Engineer: The target is a DUF1659 domain-containing protein from Phascolarctobacterium, possibly just one domain of it.

Target sequence: MKGAENMTVSKNPTSLKLSMDVENGTNSLGAMQTKSTSVGSVRLDAEAAKCLAVTEAIGELMSHAVVNVYVTEKAELDKAE

Starting minibinder: GKLYAFYIYLRDEDDENNEILAEIALIYDDSKGEFLLETPDGSYLPVSISLENFEEKLEKLAETLYKNGIKVSIEFRIIKQ

Modelled complex:
Amino acid sequence: MKGAENMTVSKNPTSLKLSMDVENGTNSLGAMQTKSTSVGSVRLDAEAAKCLAVTEAIGELMSHAVVNVYVTEKAELDKAE
Amino acid sequence: GKLYAFYIYLRDEDDENNEILAEIALIYDDSKGEFLLETPDGSYLPVSISLENFEEKLEKLAETLYKNGIKVSIEFRIIKQ
Repeated sequence: MKGAENMTVSKNPTSLKLSMDVENGTNSLGAMQTKSTSVGSVRLDAEAAKCLAVTEAIGELMSHAVVNVYVTEKAELDKAE
Repeated sequence: GKLYAFYIYLRDEDDENNEILAEIALIYDDSKGEFLLETPDGSYLPVSISLENFEEKLEKLAETLYKNGIKVSIEFRIIKQ
């Protein structure tokens, strides 16, 4: 079966959120810990390179290093007609 | 004490709608004599910024972001406690 009955649910992206992991001390075993924090909501068509540049620049203000940068998609699930 | 907030708005210079890409706040807590970075989710992160260098740090942030096609605007407010 090709497609027709699989069109009962659609995924519609509604927003992207930019976040980062920041160094946050060490655990009892001496391993570095991170803390996740939000940076902003971005347009669905935002360039990843610019998102990364934003978070790296913010990292220059911080006393702890940025370890990872993430973009998270929020999408609405609907019954398609 | 008072909180002195520098709201930092970041925009993609190529975005014809001029929408905010990201926003953060640099907060000076008068009672503690220190700066903190407030993220959109209300978290506070430590920064390497002082009264002596915060203007230079913000200028360098803006220069770095400008070179990456990101416009920076800063709004100052005093927050009553």

Analyst: Every structure here is a model, so every effect on binding is a prediction.

Engineer: The first step is N68T. Binder N68, on a helix, rests against target A53. Is the variant predicted to bind worse than the parent, our best design so far?

Analyst: No, it is about equivalent. Threonine also rests on A53, so that contact seems not to need the amide. The starting design remains the parent.

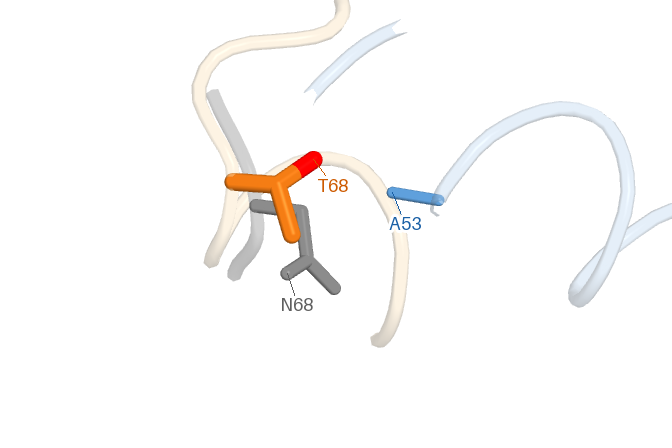
N68T beside target A53, with the old side chain gray, the new one orange and target residues blue. Only one of the repeated predictions is pictured each time, with dashes for its possible hydrogen bonds; the text follows the consensus of the predictions, so the two can differ.

Engineer: Binder I70, on a strand, packs against target K50 and V54. Is weaker binding expected with I70F?

Analyst: Yes, weaker binding is predicted, and I70 stays. Phenylalanine touches the same residues, but binder L10 loses V54 and binder D12 stops packing on K50. Although polar contacts form elsewhere, the larger ring may crowd its neighbors off this target helix.

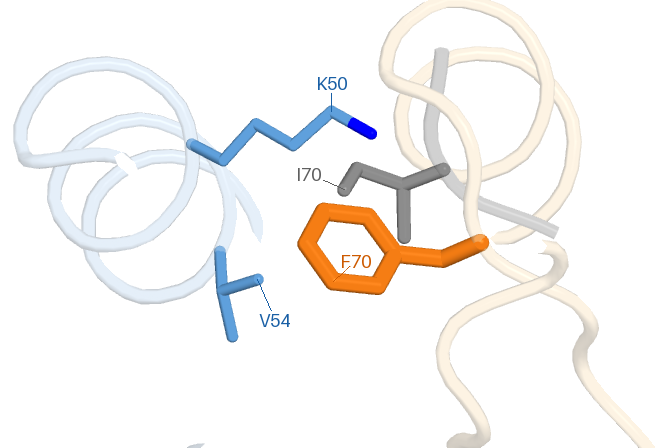
I70F with target K50 and V54.

Engineer: Binder D12, on the first strand, packs against target K50 and forms a salt bridge with it. Would D12R be expected to raise or lower binding?

Analyst: Lower it, most likely, so D12 is kept. The variant has no reliably modeled placement on the target. Reversing the charge plausibly turns attraction to K50 into repulsion.

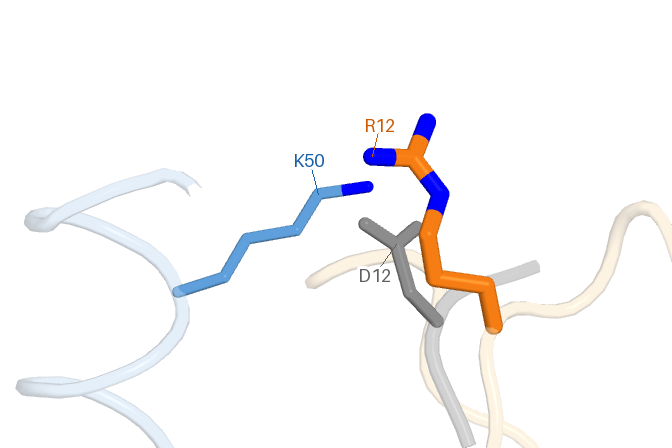
D12R, overlaid on the parent's pose, with target K50.

Engineer: Binder T39, on a strand, hydrogen-bonds to target T37. Is T39N predicted to be a worse binder?

Analyst: Yes, and it is dropped. Asparagine loses that bond and only grazes target S38 and V39, while binder L37 loses target M62. Both side chains are polar, but threonine's short reach and preference for strands probably fit better here.

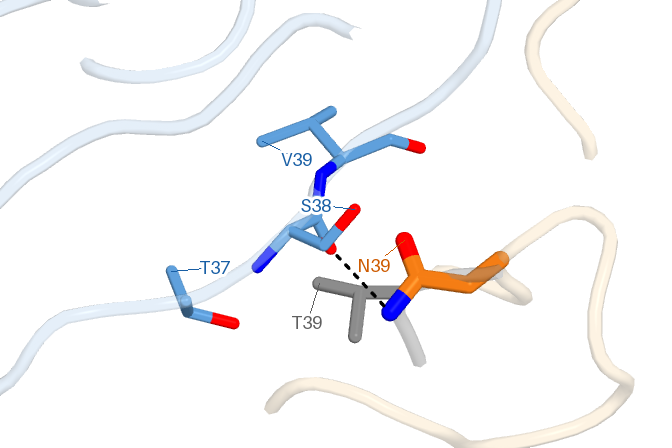
T39N with target T37, S38 and V39.

Engineer: Binder N17, in a loop, just brushes target R43. Would N17E be expected to bind less well than the parent?

Analyst: No, comparable binding is predicted, and the parent stands. Glutamate could in principle pair with arginine, but it makes no consistent contact with the target. A nearby opposite charge apparently isn't enough.

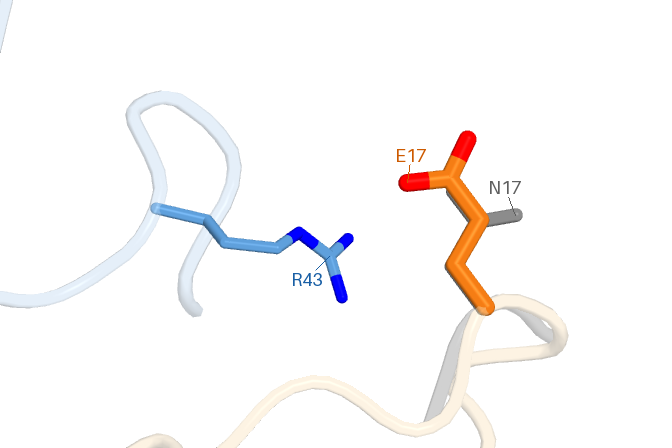
N17E with target R43.

Engineer: Binder E23, on the second strand, has only a faint contact with target V39. Would E23M be expected to raise or lower binding?

Analyst: Probably neither, so E23 stays. Methionine merely skims target S41. Binder L21 gains a backbone hydrogen bond to target R43 but leaves V42, and binder D14 loses its salt bridge to target K50. The gains and losses may cancel.

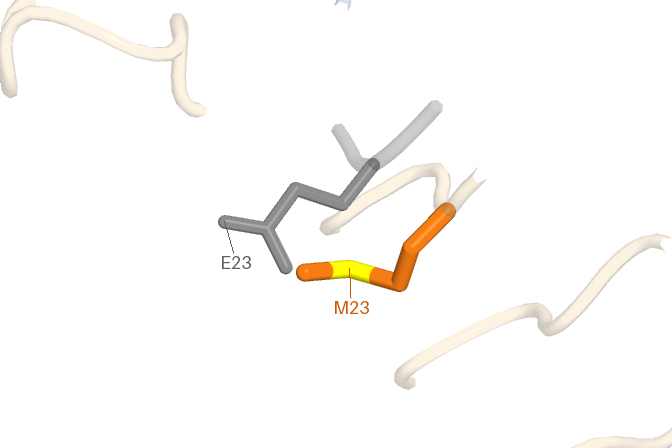
E23M, with no target residue near enough to draw.

Engineer: Binder L37, on a strand, packs against target M62. Is L37I worse in the predictions?

Analyst: Yes, and leucine is retained. Isoleucine packs on target L61 instead, while the binder loses T39's hydrogen bond to target T37, D41's contact with S38 and I70's with V54. Branching closer to the backbone may change how the binder sits.

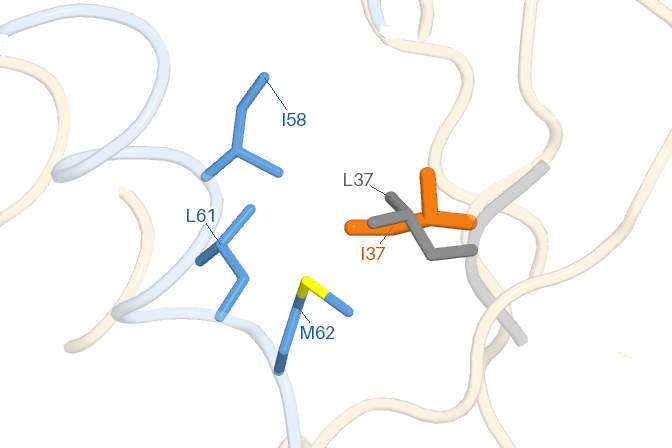
L37I with target I58, L61 and M62.

Engineer: Binder K57, on the helix, lightly touches target E60 and L61. Is K57Y predicted to bind less well?

Analyst: Yes, weaker binding is expected, and K57 stays. No dependable pose emerges, so contacts can't explain the result. Losing a positive charge near E60 or adding a bulky ring could each contribute.

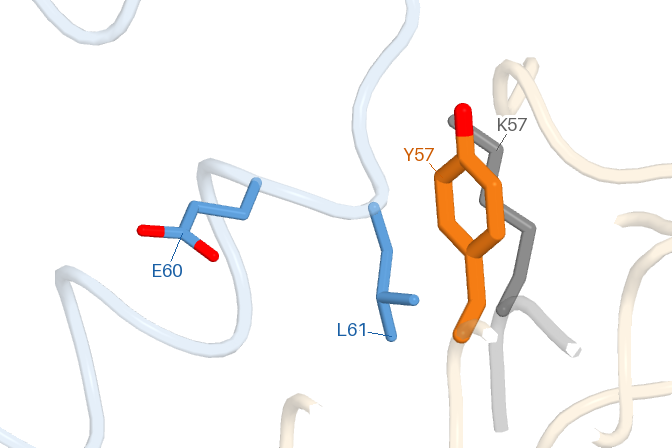
K57Y with target E60 and L61.

Engineer: Binder S48, in a loop, makes a backbone hydrogen bond with target L61 and packs on S63. Would S48K be expected to raise or lower binding?

Analyst: Raise it, most likely, and this becomes the parent. Lysine keeps both contacts and also packs on target M62. Elsewhere, binder D41 and S43 gain hydrogen bonds to target T37, and D12 pairs with target R43, though binder L37 slips off M62. Lysine's charge may suit nearby target E60, but no salt bridge to it appears.

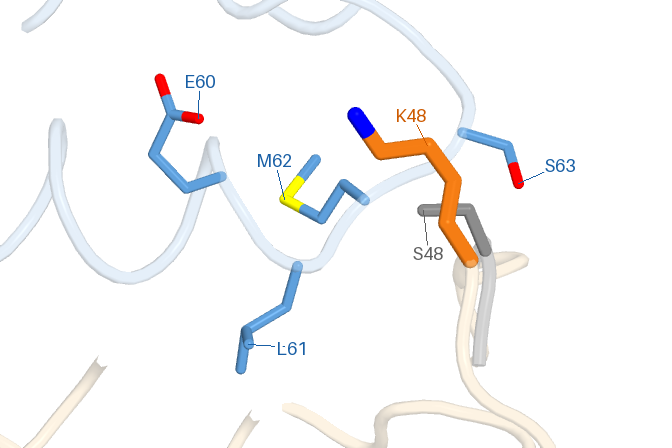
S48K with target E60, L61, M62 and S63.

Engineer: Binder K48 now lies against target M62 and S63, with its backbone bonded to L61. Is K48F predicted to bind worse?

Analyst: Yes, so lysine carries forward. Phenylalanine keeps all those contacts, and only binder P46's packing on target S63 disappears, which explains little. Reaching M62 is evidently not sufficient, and lysine's charge or flexibility may be what matters.

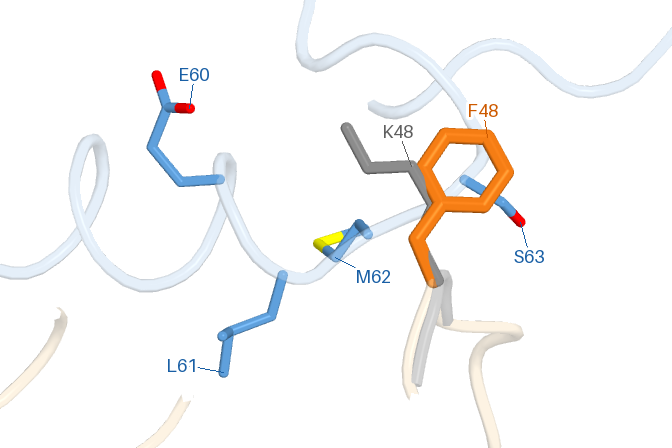
K48F with target E60, L61, M62 and S63.

Engineer: Binder D14, in a loop, forms a salt bridge with target K50. Is weaker binding expected with D14E?

Analyst: No, it is predicted to be comparable, and D14 stays. Glutamate preserves the bridge but comes close to the similarly charged target E47. The loop seems able to present either acid to K50.

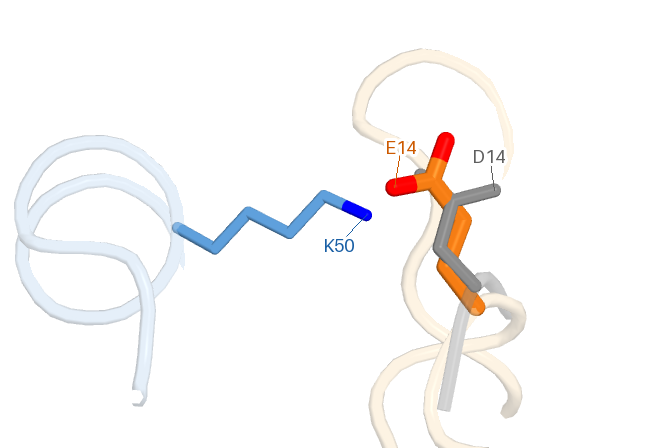
D14E with target K50.

Engineer: Binder A22, on the second strand, grazes target V39, G40 and V54. Would A22D be expected to raise or lower binding?

Analyst: Neither; it is predicted to leave binding unchanged, so the parent stands. Aspartate only brushes target S41. Binder I20 gains a backbone hydrogen bond to target R43 and packing on K50, while binder T39 and D41 lose their bonds to target T37. The interface seems to accommodate the charge by rearranging.

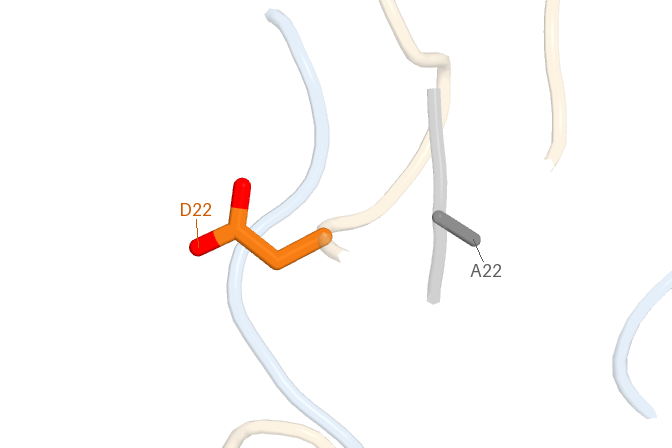
A22D, with the parent overlaid on the new pose and no target residue near enough to draw.

Engineer: Binder D41, in a loop, packs on target T37 and S38, and hydrogen-bonds to T37 and the backbone of S38. Is D41Y predicted to be worse?

Analyst: Yes, and it is discarded. Tyrosine still packs on S38 and finds a hydrogen bond to target S41, but the bonds from binder positions 39, 41 and 43 to target T37 all vanish. A compact acceptor probably supports that network in a way the long aromatic side chain cannot.

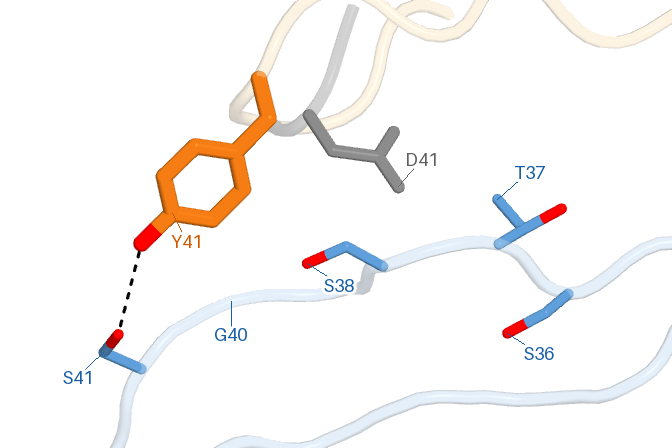
D41Y with target S36, T37, S38, G40 and S41.

Engineer: In the parent carrying K48, binder L37 only skims target I58, L61 and M62. Would L37I be expected to bind less well in this setting?

Analyst: Yes, weaker binding is predicted here too, and L37 remains. Isoleucine again packs on target L61, and binder T39 and D41 lose their hydrogen bonds to target T37. Seeing similar losses in both backgrounds suggests that leucine's shape helps position that network, even with little direct contact.

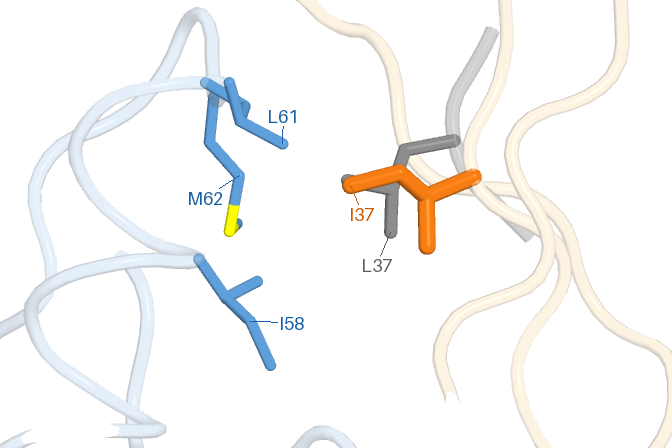
L37I in the K48 background, with target I58, L61 and M62.

Engineer: Binder L10, on the first strand, packs against target V54. Would L10M be expected to raise or lower binding?

Analyst: Raise it, most likely, making this the new parent. Methionine keeps V54 and extends to target I58, while binder L21 picks up target K50. A longer, unbranched side chain probably covers more of this hydrophobic helix face.

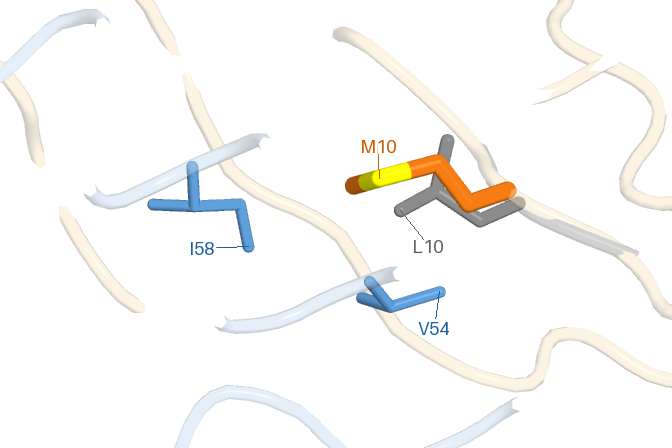
L10M with target V54 and I58.

Engineer: Binder I24, on the second strand, packs on target I58. Is I24V predicted to bind worse?

Analyst: No, it is about equivalent, and I24 is kept. Valine still reaches I58, binder A22 now packs on target V54, and binder L61 meets the target's own L61. Slightly closer packing nearby may make up for the missing methyl group.

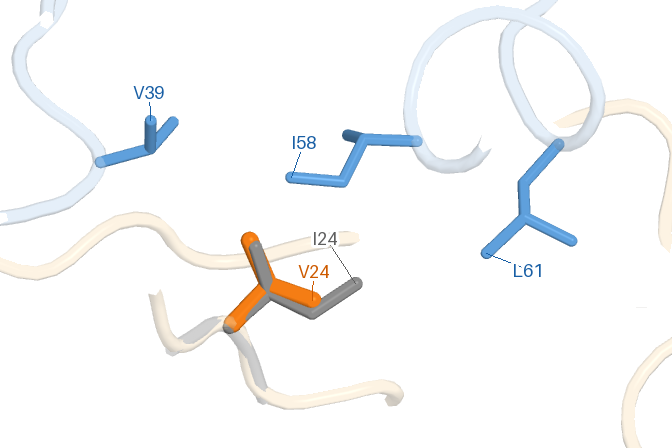
I24V with target V39, I58 and L61.

Engineer: Binder L21, on that same strand, packs on target V42 and K50. Is weaker binding expected with L21M?

Analyst: No, better binding is predicted, and the substitution is adopted. Methionine keeps V42, trades K50 for target C51 and V54, and gains a backbone hydrogen bond with target S41. Binder M10 gives up V54 but holds I58. The flexible side chain probably settles between the target's strand and helix, letting the backbones pair.

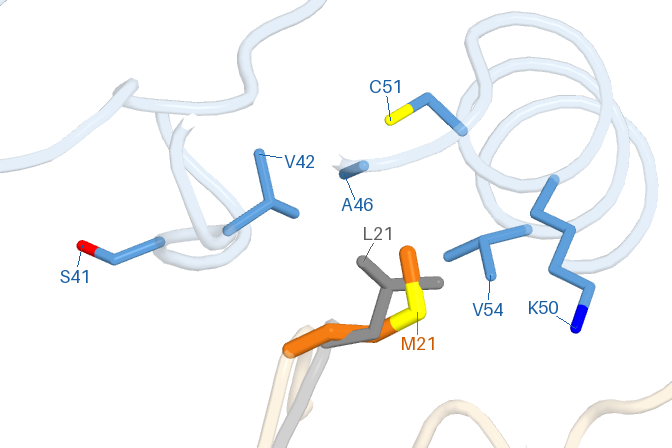
L21M with target S41, V42, A46, K50, C51 and V54.

Engineer: Which design comes out best overall?

Analyst: The one combining S48K, L10M and L21M. It is predicted to bind far better than the starting design, with a confidently modeled interface.

Final sequence: GKLYAFYIYMRDEDDENNEIMAEIALIYDDSKGEFLLETPDGSYLPVKISLENFEEKLEKLAETLYKNGIKVSIEFRIIKQ

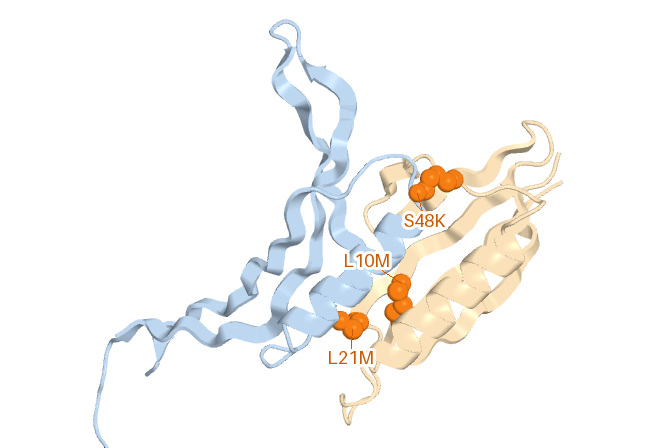
The final complex, with the target pale blue, the binder pale orange and side chains that differ from the start shown as orange spheres.

Engineer: What does this target want from a binder?

Analyst: The predictions favor aliphatic side chains over the target helix around V54, A57, I58 and L61. Binder M10, M21, I24, I49, L61, L65 and I70 cover that face. Flexible methionine is preferred to leucine at 10 and 21, and valine is tolerated at 24.

They also favor pairing with the target's backbone: binder M21 with S41, E23 with V39, P46 with S63 and K48 with L61. Lysine is the best of the side chains tried at 48. Small polar residues, binder T39, D41 and S43, suit target T37, while target K50 calls for acids, with aspartate at binder position 12 and either acid at 14.

The models disfavor aromatic substitutions at binder positions 41, 48, 57 and 70, as well as arginine at 12, asparagine at 39 and isoleucine at 37. The changes tried at 17, 22, 23 and 68 make little predicted difference. Light contact is no guarantee of freedom, though: binder L37 and K57 hardly meet the target, yet the predictions favor keeping both.